# Supplementary Note: Single-Residue Swaps in an Antibody Fv Against an Arm DNA-Binding Domain

## The starting design and how it sits

The target is an Arm DNA-binding domain-containing protein from Gammaproteobacteria. The binder is an antibody Fv, a paired VH and VL. Structures and binding outcomes alike are computed estimates here, and only experiments could confirm them.

Target sequence: MAITDAWLRATQGKPYKGKPEVTHRDGLGVRVSPKGKITWIYRVIYLSKPIKMKLGEYPAMKMRDALRERDKKAELVMLGVDPRVGVNLS

Starting design, VH and VL: VH: EVQLVESGGGLVQPGGSLRLSCAASGFNLLGGNIHWVRQAPGKGLEWVASIYLYNGDTYYADSVKGRFTISADTSKNTAYLQMNSLRAEDTAVYYCARSLTTIGFSYWGQGTLVTVSS VL: DIQMTQSPSSLSASVGDRVTITCRASQSIYDELAWYQQKPGKAPKLLIYSATSLKSGVPSRFSGSRSGTDFTLTISSLQPEDFATYYCQQDSYDSYTFGQGTKVEIK

The predicted pose of the binder on its target:
């Protein structure tokens, strides 16, 4: 299942009754609140354990930006650095 | 240092099989994607296969579908290419490469030669 | 199936020349295109991704551009180390078609 820009625009800020999390690709997805607040979520395995983190919120963070943030976090994971603290500590 | 090292190339007869390995060091394969690209002697680059490690999805070039299988063992930090029903036109240097979602093939191994000849 | 048609197949140039290599996709691939440099006996090296983004550490004399399905790699002032073969590549999530390559040779 892939998330589209059209779906994001139609969903943001409106009452929402669909799945609370929707997957896009490469571990990137969104969490959608009942009021249509859309949060970008990245899921990845770190040190053999599944972890999950917020990357930002739509529409301030668009699809392209979310994919770039995913890549930054993924690079940290690949280097053995906890992506939840390694970037945010600077 | 970040490295990808291919191994397992060699001489094999048509119809034979060979398994290539791509060992990563200095980084974990998880979070990224692994690709095999081959280059026949004196020819250009040809994408062969990809594996997306976040979910295990695989993709293949039409020229190898049904004959080649890409896989990974994340506990060994190694990706593989199982090549079956080999043909003379599969003769090439086989490279493995790593990408992220928005960045192309940014890391490459040195390549391993596969020769398919009777 | 997307085909990447690269031109020219080869060119001769002198140090200091402006070199332009083009690549045409058989259908829209948006900005999902990469450029690579390869020297004999070596693995390819990524130069440009997303059509116009310069890979970290690549000299600024390299640039990429896009017009529809036509993509261009430009070397603004050719250096001795730039004599190599260049490849474009569709860099999509599920498909990675390369162009046939352009050999840049010393004149």
């Amino acid at each position: 299942m892939a998330i589209t820009d059209a779906w994001l625009r139609a969903t943001q800020g409106k009452p929402y009754k669909g799945k609370p999390e929707v997957t896009h690709r490469d571990g990137l997805g969104v969490r959608v609140s009942p009021k249509g607040k859309i949060t970008w979520i990245y899921r990845v395995i770190y040190l053999s354990k599944p972890i999950k983190m917020k990357l930002g919120e739509y529409p301030a963070m668009k699809m392209r930006d979310a994919l770039r943030e995913r890549d930054k976090k993924a690079e940290l994971v690949m280097l053995g650095v906890d992506p939840r603290v390694g970037v945010n500590l600077s | 240092e970040v490295q990808l090292v291919e191994s397992g190339g060699g001489l094999v007869q048509p119809g034979g099989s060979l398994r290539l390995s791509c060992a990563a060091s200095g980084f974990n394969l998880l979070g990224g994607n692994i690709h095999w690209v081959r280059q026949a002697p004196g020819k250009g680059l040809e994408w062969v296969a990809s594996i997306y490690l976040y979910n295990g999805d695989t993709y293949y070039a039409d020229s190898v579908k049904g004959r080649f299988t890409i896989s990974a063992d994340t506990s060994k930090n190694t990706a593989y290419l199982q090549m079956n029903s080999l043909r003379a036109e599969d003769t090439a240097v086989y490279y493995c490469a790593r990408s992220l979602t928005t960045i192309g093939f940014s890391y490459w191994g040195q390549g391993t030669l596969v020769t398919v000849s009777s | 199936d997307i085909q990447m048609t690269q031109s020219p197949s080869s060119l001769s140039a002198s140090v200091g020349d402006r070199v332009t290599i083009t690549c045409r996709a058989s259908q829209s691939i948006y900005d999902e295109l990469a450029w690579y440099q390869q020297k004999p006996g070596k693995a390819p090296k990524l130069l440009i991704y997303s059509a116009t983004s310069l890979k970290s550490g690549v000299p600024s004399r390299f640039s990429g551009s896009r017009s529809g399905t036509d993509f261009t790699l430009t070397i603004s002032s050719l250096q001795p180390e730039d004599f190599a073969t260049y490849y474009c590549q569709q860099d999509s999530y599920d498909s990675y078609t390369f162009g046939q390559g352009t050999k840049v040779e010393i004149k």

Binder residues carry the prefix H: or L: and are numbered sequentially along each chain as shown, not by an antibody scheme. Residues without a prefix belong to the target.

The heavy chain does most of the work. In CDR-H1, H:Phe27 and H:Asn28 lie against Met78, H:Leu30 covers Ile45, and the backbone of H:Gly31 hydrogen-bonds to Arg70. In CDR-H2, H:Tyr54 rests on Asp26 and Gly27. CDR-H3 reaches the helical face: H:Arg98 pairs with Glu75 and touches Met78, H:Leu100 packs against Asp71 and Glu75, and H:Thr101 and H:Thr102 hydrogen-bond to Asp71, with H:Thr101 also reaching Asp26 and Arg70. The light chain adds a salt bridge from L:Asp31 to Arg64 and packing of L:Tyr93 on Arg25.

Each mutant below carries one swap and is compared with the incumbent, the best design up to that point.

## H:Y52R

Tagged H:Y52R; the binder is now predicted to bind the target far more readily. H:Tyr52, in CDR-H2, makes only marginal contact with Asp26. H:Arg52 forms a salt bridge with that same residue. A positive side chain facing an aspartate is a natural match, and this probably accounts for much of the gain, even though H:Thr102 gives up its packing on Arg68. The swap is carried forward, and H:Arg52 is part of the new incumbent.

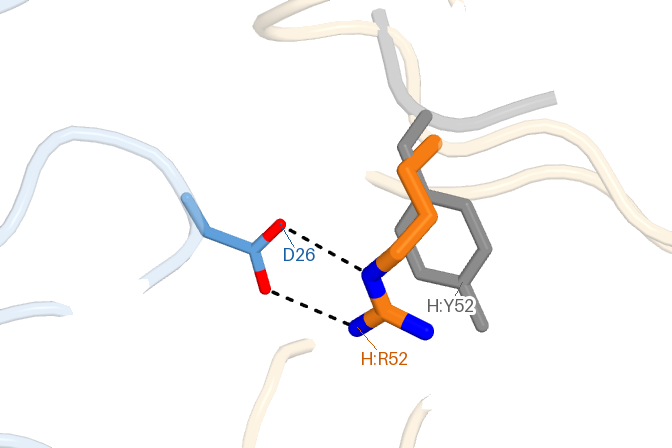
Close-up of H:Y52R with target Asp26 drawn; the old side chain is gray, the new one orange and the target's residues blue. These views use one predicted model apiece and draw its polar contacts as dashes; only those that persist from model to model count as bonds in the text.

## H:F105R

Honestly, the H:F105R mutant looks like a large step backward in predicted binding. H:Phe105 sits in CDR-H3 but has no steady contact with the target, and the model cannot place H:Arg105 with confidence. The contacts therefore do not explain the loss. One possibility is that the greasy ring supports the loop from within, a job poorly suited to a charged side chain. The incumbent keeps H:Phe105.

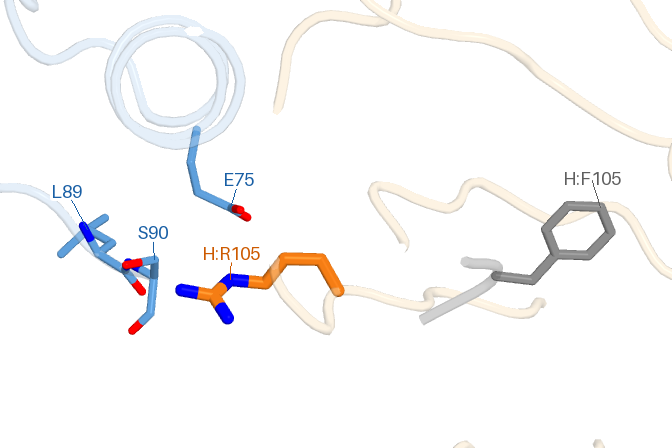
Close-up of H:F105R, the variant laid onto the earlier design's pose, with target Glu75, Leu89 and Ser90 drawn.

## H:T102S

Our model estimates that H:T102S greatly diminishes binding. In CDR-H3, H:Thr102 packs on Leu67 and hydrogen-bonds to Asp71 through both backbone and side chain. H:Ser102 keeps both hydrogen bonds but loses the packing on Leu67. Serine lacks threonine's methyl group, so lost hydrophobic contact is a likely contributor. New contacts elsewhere, including a hydrogen bond from H:Asn33 to Asp26 and a salt bridge from L:Glu32 to Arg25, do not rescue the prediction. H:Thr102 stays.

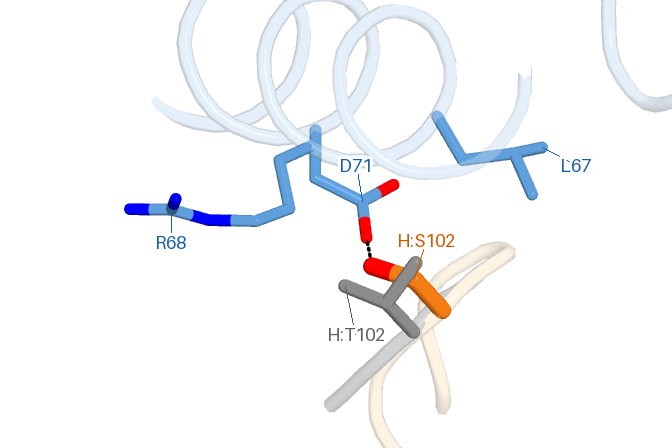
Close-up of H:T102S with target Leu67, Arg68 and Asp71 drawn.

## L:E32L

Note re L:E32L: it is predicted to weaken affinity for the target substantially. L:Glu32, in CDR-L1, has no steady target contact in the incumbent, and neither does L:Leu32 after the swap. The contact picture is thus silent on the cause. Since Arg25 and Arg64 both lie on the light-chain side of the site, losing a negative charge may cost some longer-range attraction. The incumbent is unchanged.

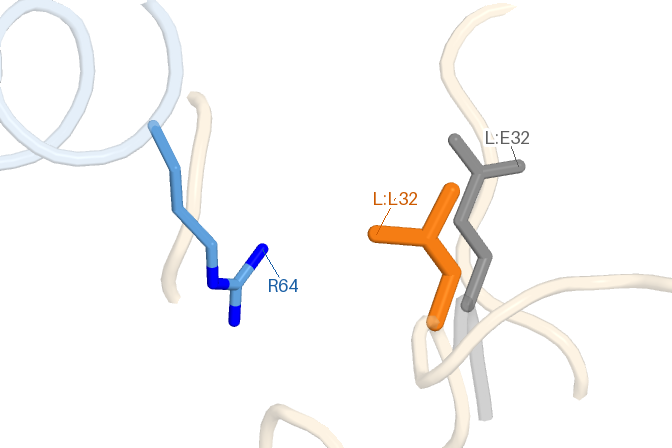
Close-up of L:E32L with target Arg64 drawn.

## H:L100Y

Tagged H:L100Y; the binder is now predicted to bind the target far less readily. H:Leu100, in CDR-H3, packs against Asp71 and Glu75. H:Tyr100 has no reliably modelled position, so its replacement contacts cannot be read. Tyrosine brings a hydroxyl group to a place held by a purely aliphatic side chain, which may suit the spot poorly. H:Leu100 is retained.

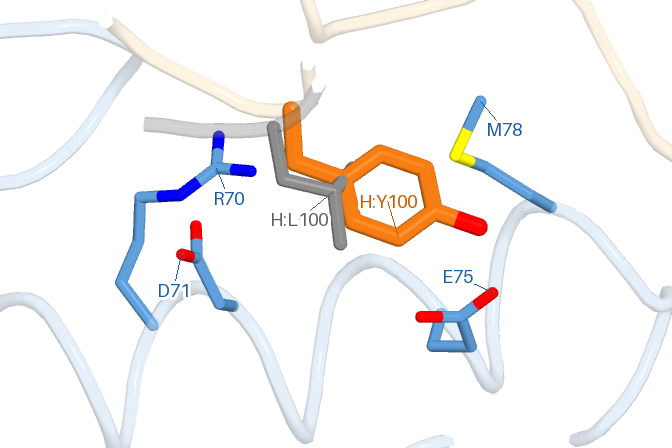
Close-up of H:L100Y, the variant laid onto the earlier design's pose, with target Arg70, Asp71, Glu75 and Met78 drawn.

## H:G31S

Honestly, the H:G31S mutant looks like a big step backward in predicted binding. H:Gly31, in CDR-H1, offers its backbone to Arg70. H:Ser31 preserves that hydrogen bond and adds more: its side chain bonds to the backbone of Ala74 and packs on Val77, while L:Asp31 gains packing on Arg64. On contacts alone this should help, so they do not explain the result. Perhaps even a small side chain is a strain where glycine has none. The incumbent keeps its glycine.

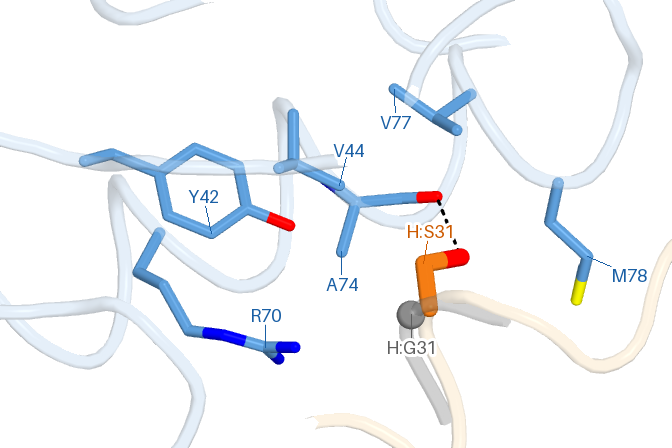
Close-up of H:G31S with target Tyr42, Val44, Arg70, Ala74, Val77 and Met78 drawn.

## H:L100S

Our model estimates that H:L100S strongly diminishes binding. The swap returns to the CDR-H3 position where H:Leu100 packs on Asp71 and Glu75. H:Ser100 is small and polar, and the model gives it no dependable placement. The likely cost is the aliphatic bulk that leucine supplies. The incumbent stands.

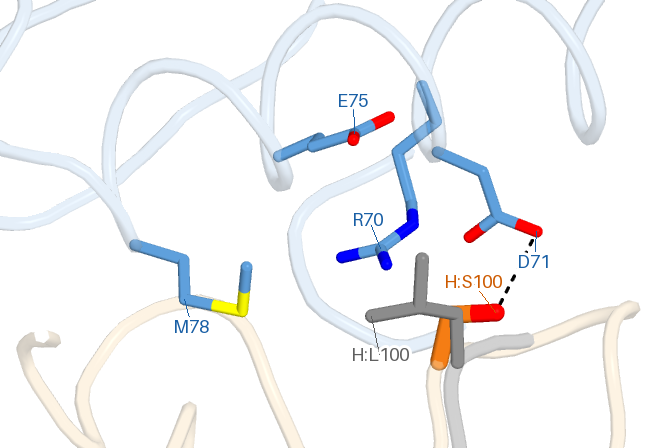
Close-up of H:L100S with target Arg70, Asp71, Glu75 and Met78 drawn.

## L:Y93H

Note re L:Y93H: it is predicted to weaken affinity for the target, by a plain rather than a large margin. L:Tyr93, in CDR-L3, packs on Arg25. L:His93 still packs there and also gains a hydrogen bond to the same arginine. That extra bond does not pay off in the prediction, possibly because histidine's smaller ring covers the arginine less well. L:Tyr93 remains.

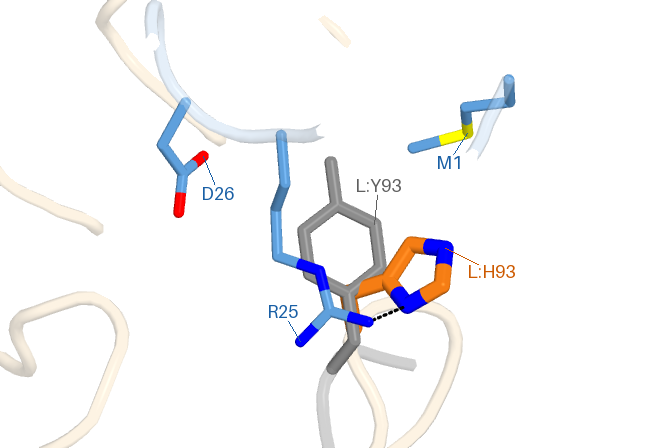
Close-up of L:Y93H with target Met1, Arg25 and Asp26 drawn.

## H:L100T

Tagged H:L100T; the binder is now predicted to bind the target far less readily. Once more the swap replaces H:Leu100 and its packing on Asp71 and Glu75. H:Thr100 is branched but shorter than leucine and carries a hydroxyl, and its modelled position is too uncertain to interpret. As with tyrosine and serine here, a purely aliphatic side chain gives way to a hydroxyl-bearing one, the feature all three mutants share. The incumbent holds.

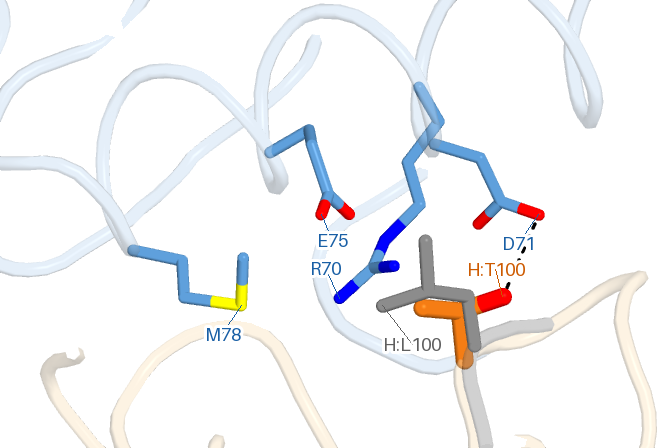
Close-up of H:L100T with target Arg70, Asp71, Glu75 and Met78 drawn.

## H:F27L

Honestly, the H:F27L mutant looks like a large step backward in predicted binding. H:Phe27, at the start of CDR-H1, lies against Met78, and H:Leu27 does the same. The listed contact survives, so it cannot by itself account for the drop. The aromatic ring, broader and flatter than leucine's side chain, may be what matters. H:Phe27 is kept.

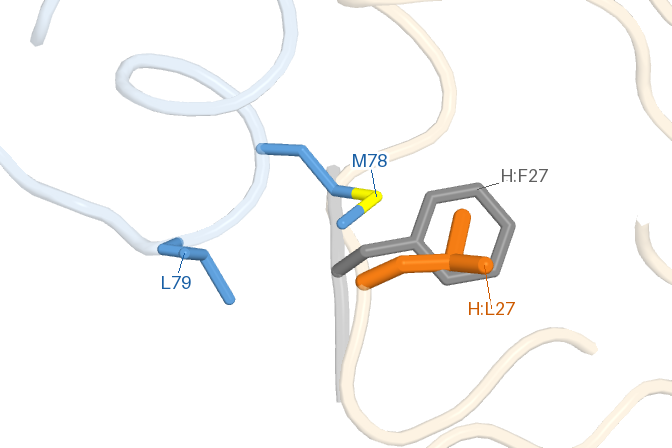
Close-up of H:F27L with target Met78 and Leu79 drawn.

## H:N28Y

Our model estimates that H:N28Y does not appreciably change binding. H:Asn28, in CDR-H1, shares a backbone-to-backbone hydrogen bond with Met78 and also packs on it. H:Tyr28 does both as well. The hydrogen bond does not rely on the side chain, which may be why the position tolerates such different residues. With no clear gain, the swap is not adopted and the incumbent retains H:Asn28.

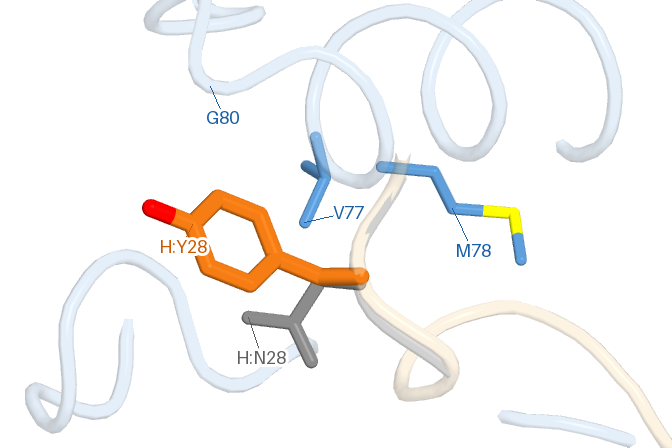
Close-up of H:N28Y with target Val77, Met78 and Gly80 drawn.

## H:L29Y

Note re H:L29Y: it is predicted to weaken affinity for the target markedly. H:Leu29, in CDR-H1, only grazes Met78, so little direct contact is at stake. H:Tyr29 cannot be positioned with confidence. The contacts leave the size of the loss unexplained, though a larger, more polar side chain may disturb the loop around it. H:Leu29 stays.

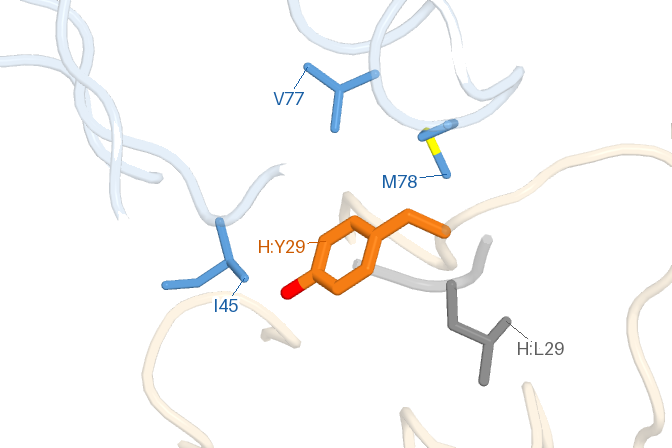
Close-up of H:L29Y, the variant laid onto the earlier design's pose, with target Ile45, Val77 and Met78 drawn.

## H:T101R

Tagged H:T101R; the binder is now predicted to bind the target far less readily. H:Thr101, in CDR-H3, is busy: it hydrogen-bonds to Asp26 and Arg70, packs on both, and uses its backbone to bond with Asp71. H:Arg101 has no trustworthy modelled pose. A long, positive side chain probably fits badly where a compact one meets Arg70, despite the aspartates nearby. The incumbent keeps H:Thr101.

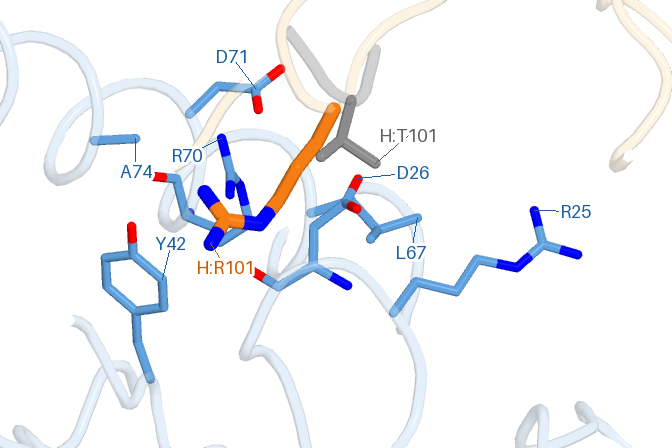
Close-up of H:T101R, the variant laid onto the earlier design's pose, with target Arg25, Asp26, Tyr42, Leu67, Arg70, Asp71 and Ala74 drawn.

## H:R98F

Honestly, the H:R98F mutant looks like an improvement in predicted binding, a plain one. In the incumbent, H:Arg98 of CDR-H3 packs on Met78, and the salt bridge to Glu75 seen in the starting design is not among its contacts. H:Phe98 packs on Met78 too. An uncharged aromatic ring is likely a better partner for methionine than a charged chain. Nearby, H:Thr102 gains packing on Asp71 while H:Thr101 loses its packing on Arg70. The swap is carried forward, so the incumbent now holds H:Arg52 and H:Phe98.

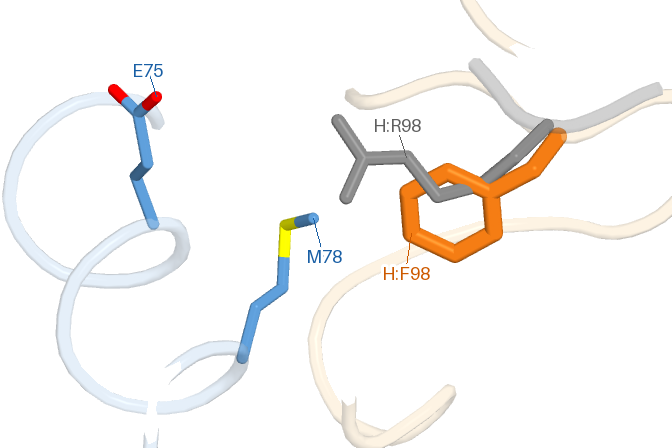
Close-up of H:R98F with target Glu75 and Met78 drawn.

## H:T102S, with H:Phe98 in place

Our model estimates that H:T102S diminishes binding, plainly though not drastically. In this incumbent H:Thr102 packs on Leu67 and Asp71 and makes its two hydrogen bonds to Asp71. H:Ser102 keeps the bonds and the Leu67 contact but loses the packing on Asp71; H:Thr101 regains packing on Arg70. As in the earlier background, the missing methyl group fits the loss of packing. H:Thr102 remains.

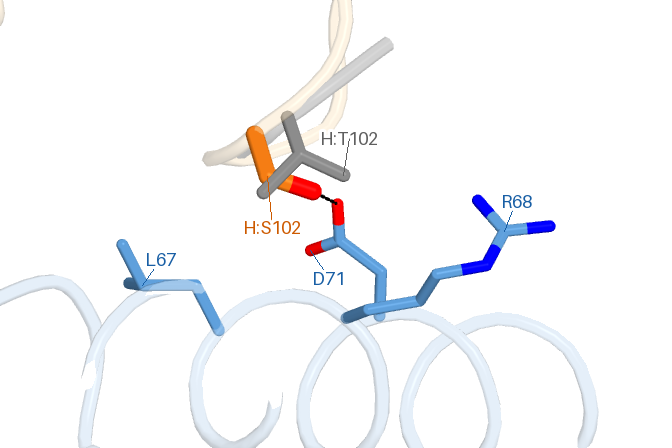
Close-up of H:T102S with target Leu67, Arg68 and Asp71 drawn.

## The final design

The overall best is the starting design with H:Y52R and H:R98F, predicted to bind far better than the start. Its modelled interface merits moderate confidence.

Final design, VH and VL: VH: EVQLVESGGGLVQPGGSLRLSCAASGFNLLGGNIHWVRQAPGKGLEWVASIRLYNGDTYYADSVKGRFTISADTSKNTAYLQMNSLRAEDTAVYYCAFSLTTIGFSYWGQGTLVTVSS VL: DIQMTQSPSSLSASVGDRVTITCRASQSIYDELAWYQQKPGKAPKLLIYSATSLKSGVPSRFSGSRSGTDFTLTISSLQPEDFATYYCQQDSYDSYTFGQGTKVEIK

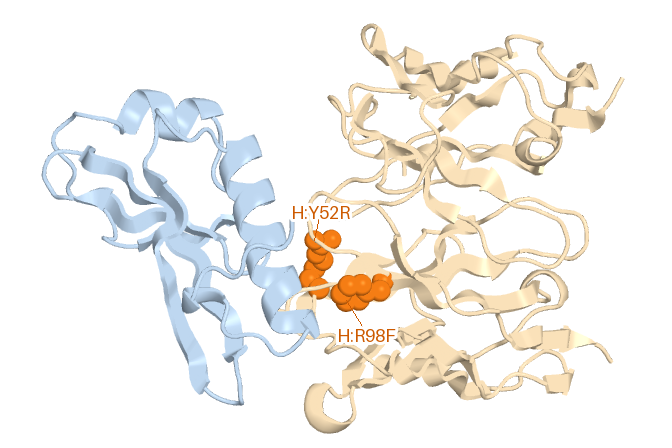
The whole final complex, target pale blue and binder pale orange, with the side chains that differ from the start as orange spheres.

## What this target wants from a binder

The predictions favor a heavy-chain-led interface that matches charge at the strand-side loop and hydrophobic surface at the helix. Position H:52 favors a positive side chain that can pair with Asp26. Around Met78, aromatic residues do well at H:27 and H:98, while H:28 accepts either asparagine or tyrosine.

In CDR-H3, the predictions favor leucine at H:100; tyrosine, serine and threonine all fare much worse. H:101 favors compact threonine over arginine. H:102 favors threonine over serine in both backgrounds, which suggests that its methyl group matters alongside its hydrogen bonds to Asp71.

On the light chain, L:93 favors tyrosine over histidine against Arg25, and L:32 favors glutamate over leucine, though no contact shows why. L:Asp31 with Arg64 and H:Tyr54 on Asp26 and Gly27 persist in the final model, but neither position is tested.

The predictions advise against arginine at H:105, tyrosine at H:29 and serine at H:31, with the reasons still uncertain. The serine at H:31 and the histidine at L:93 also carry a broader caution: added contacts do not guarantee stronger predicted binding.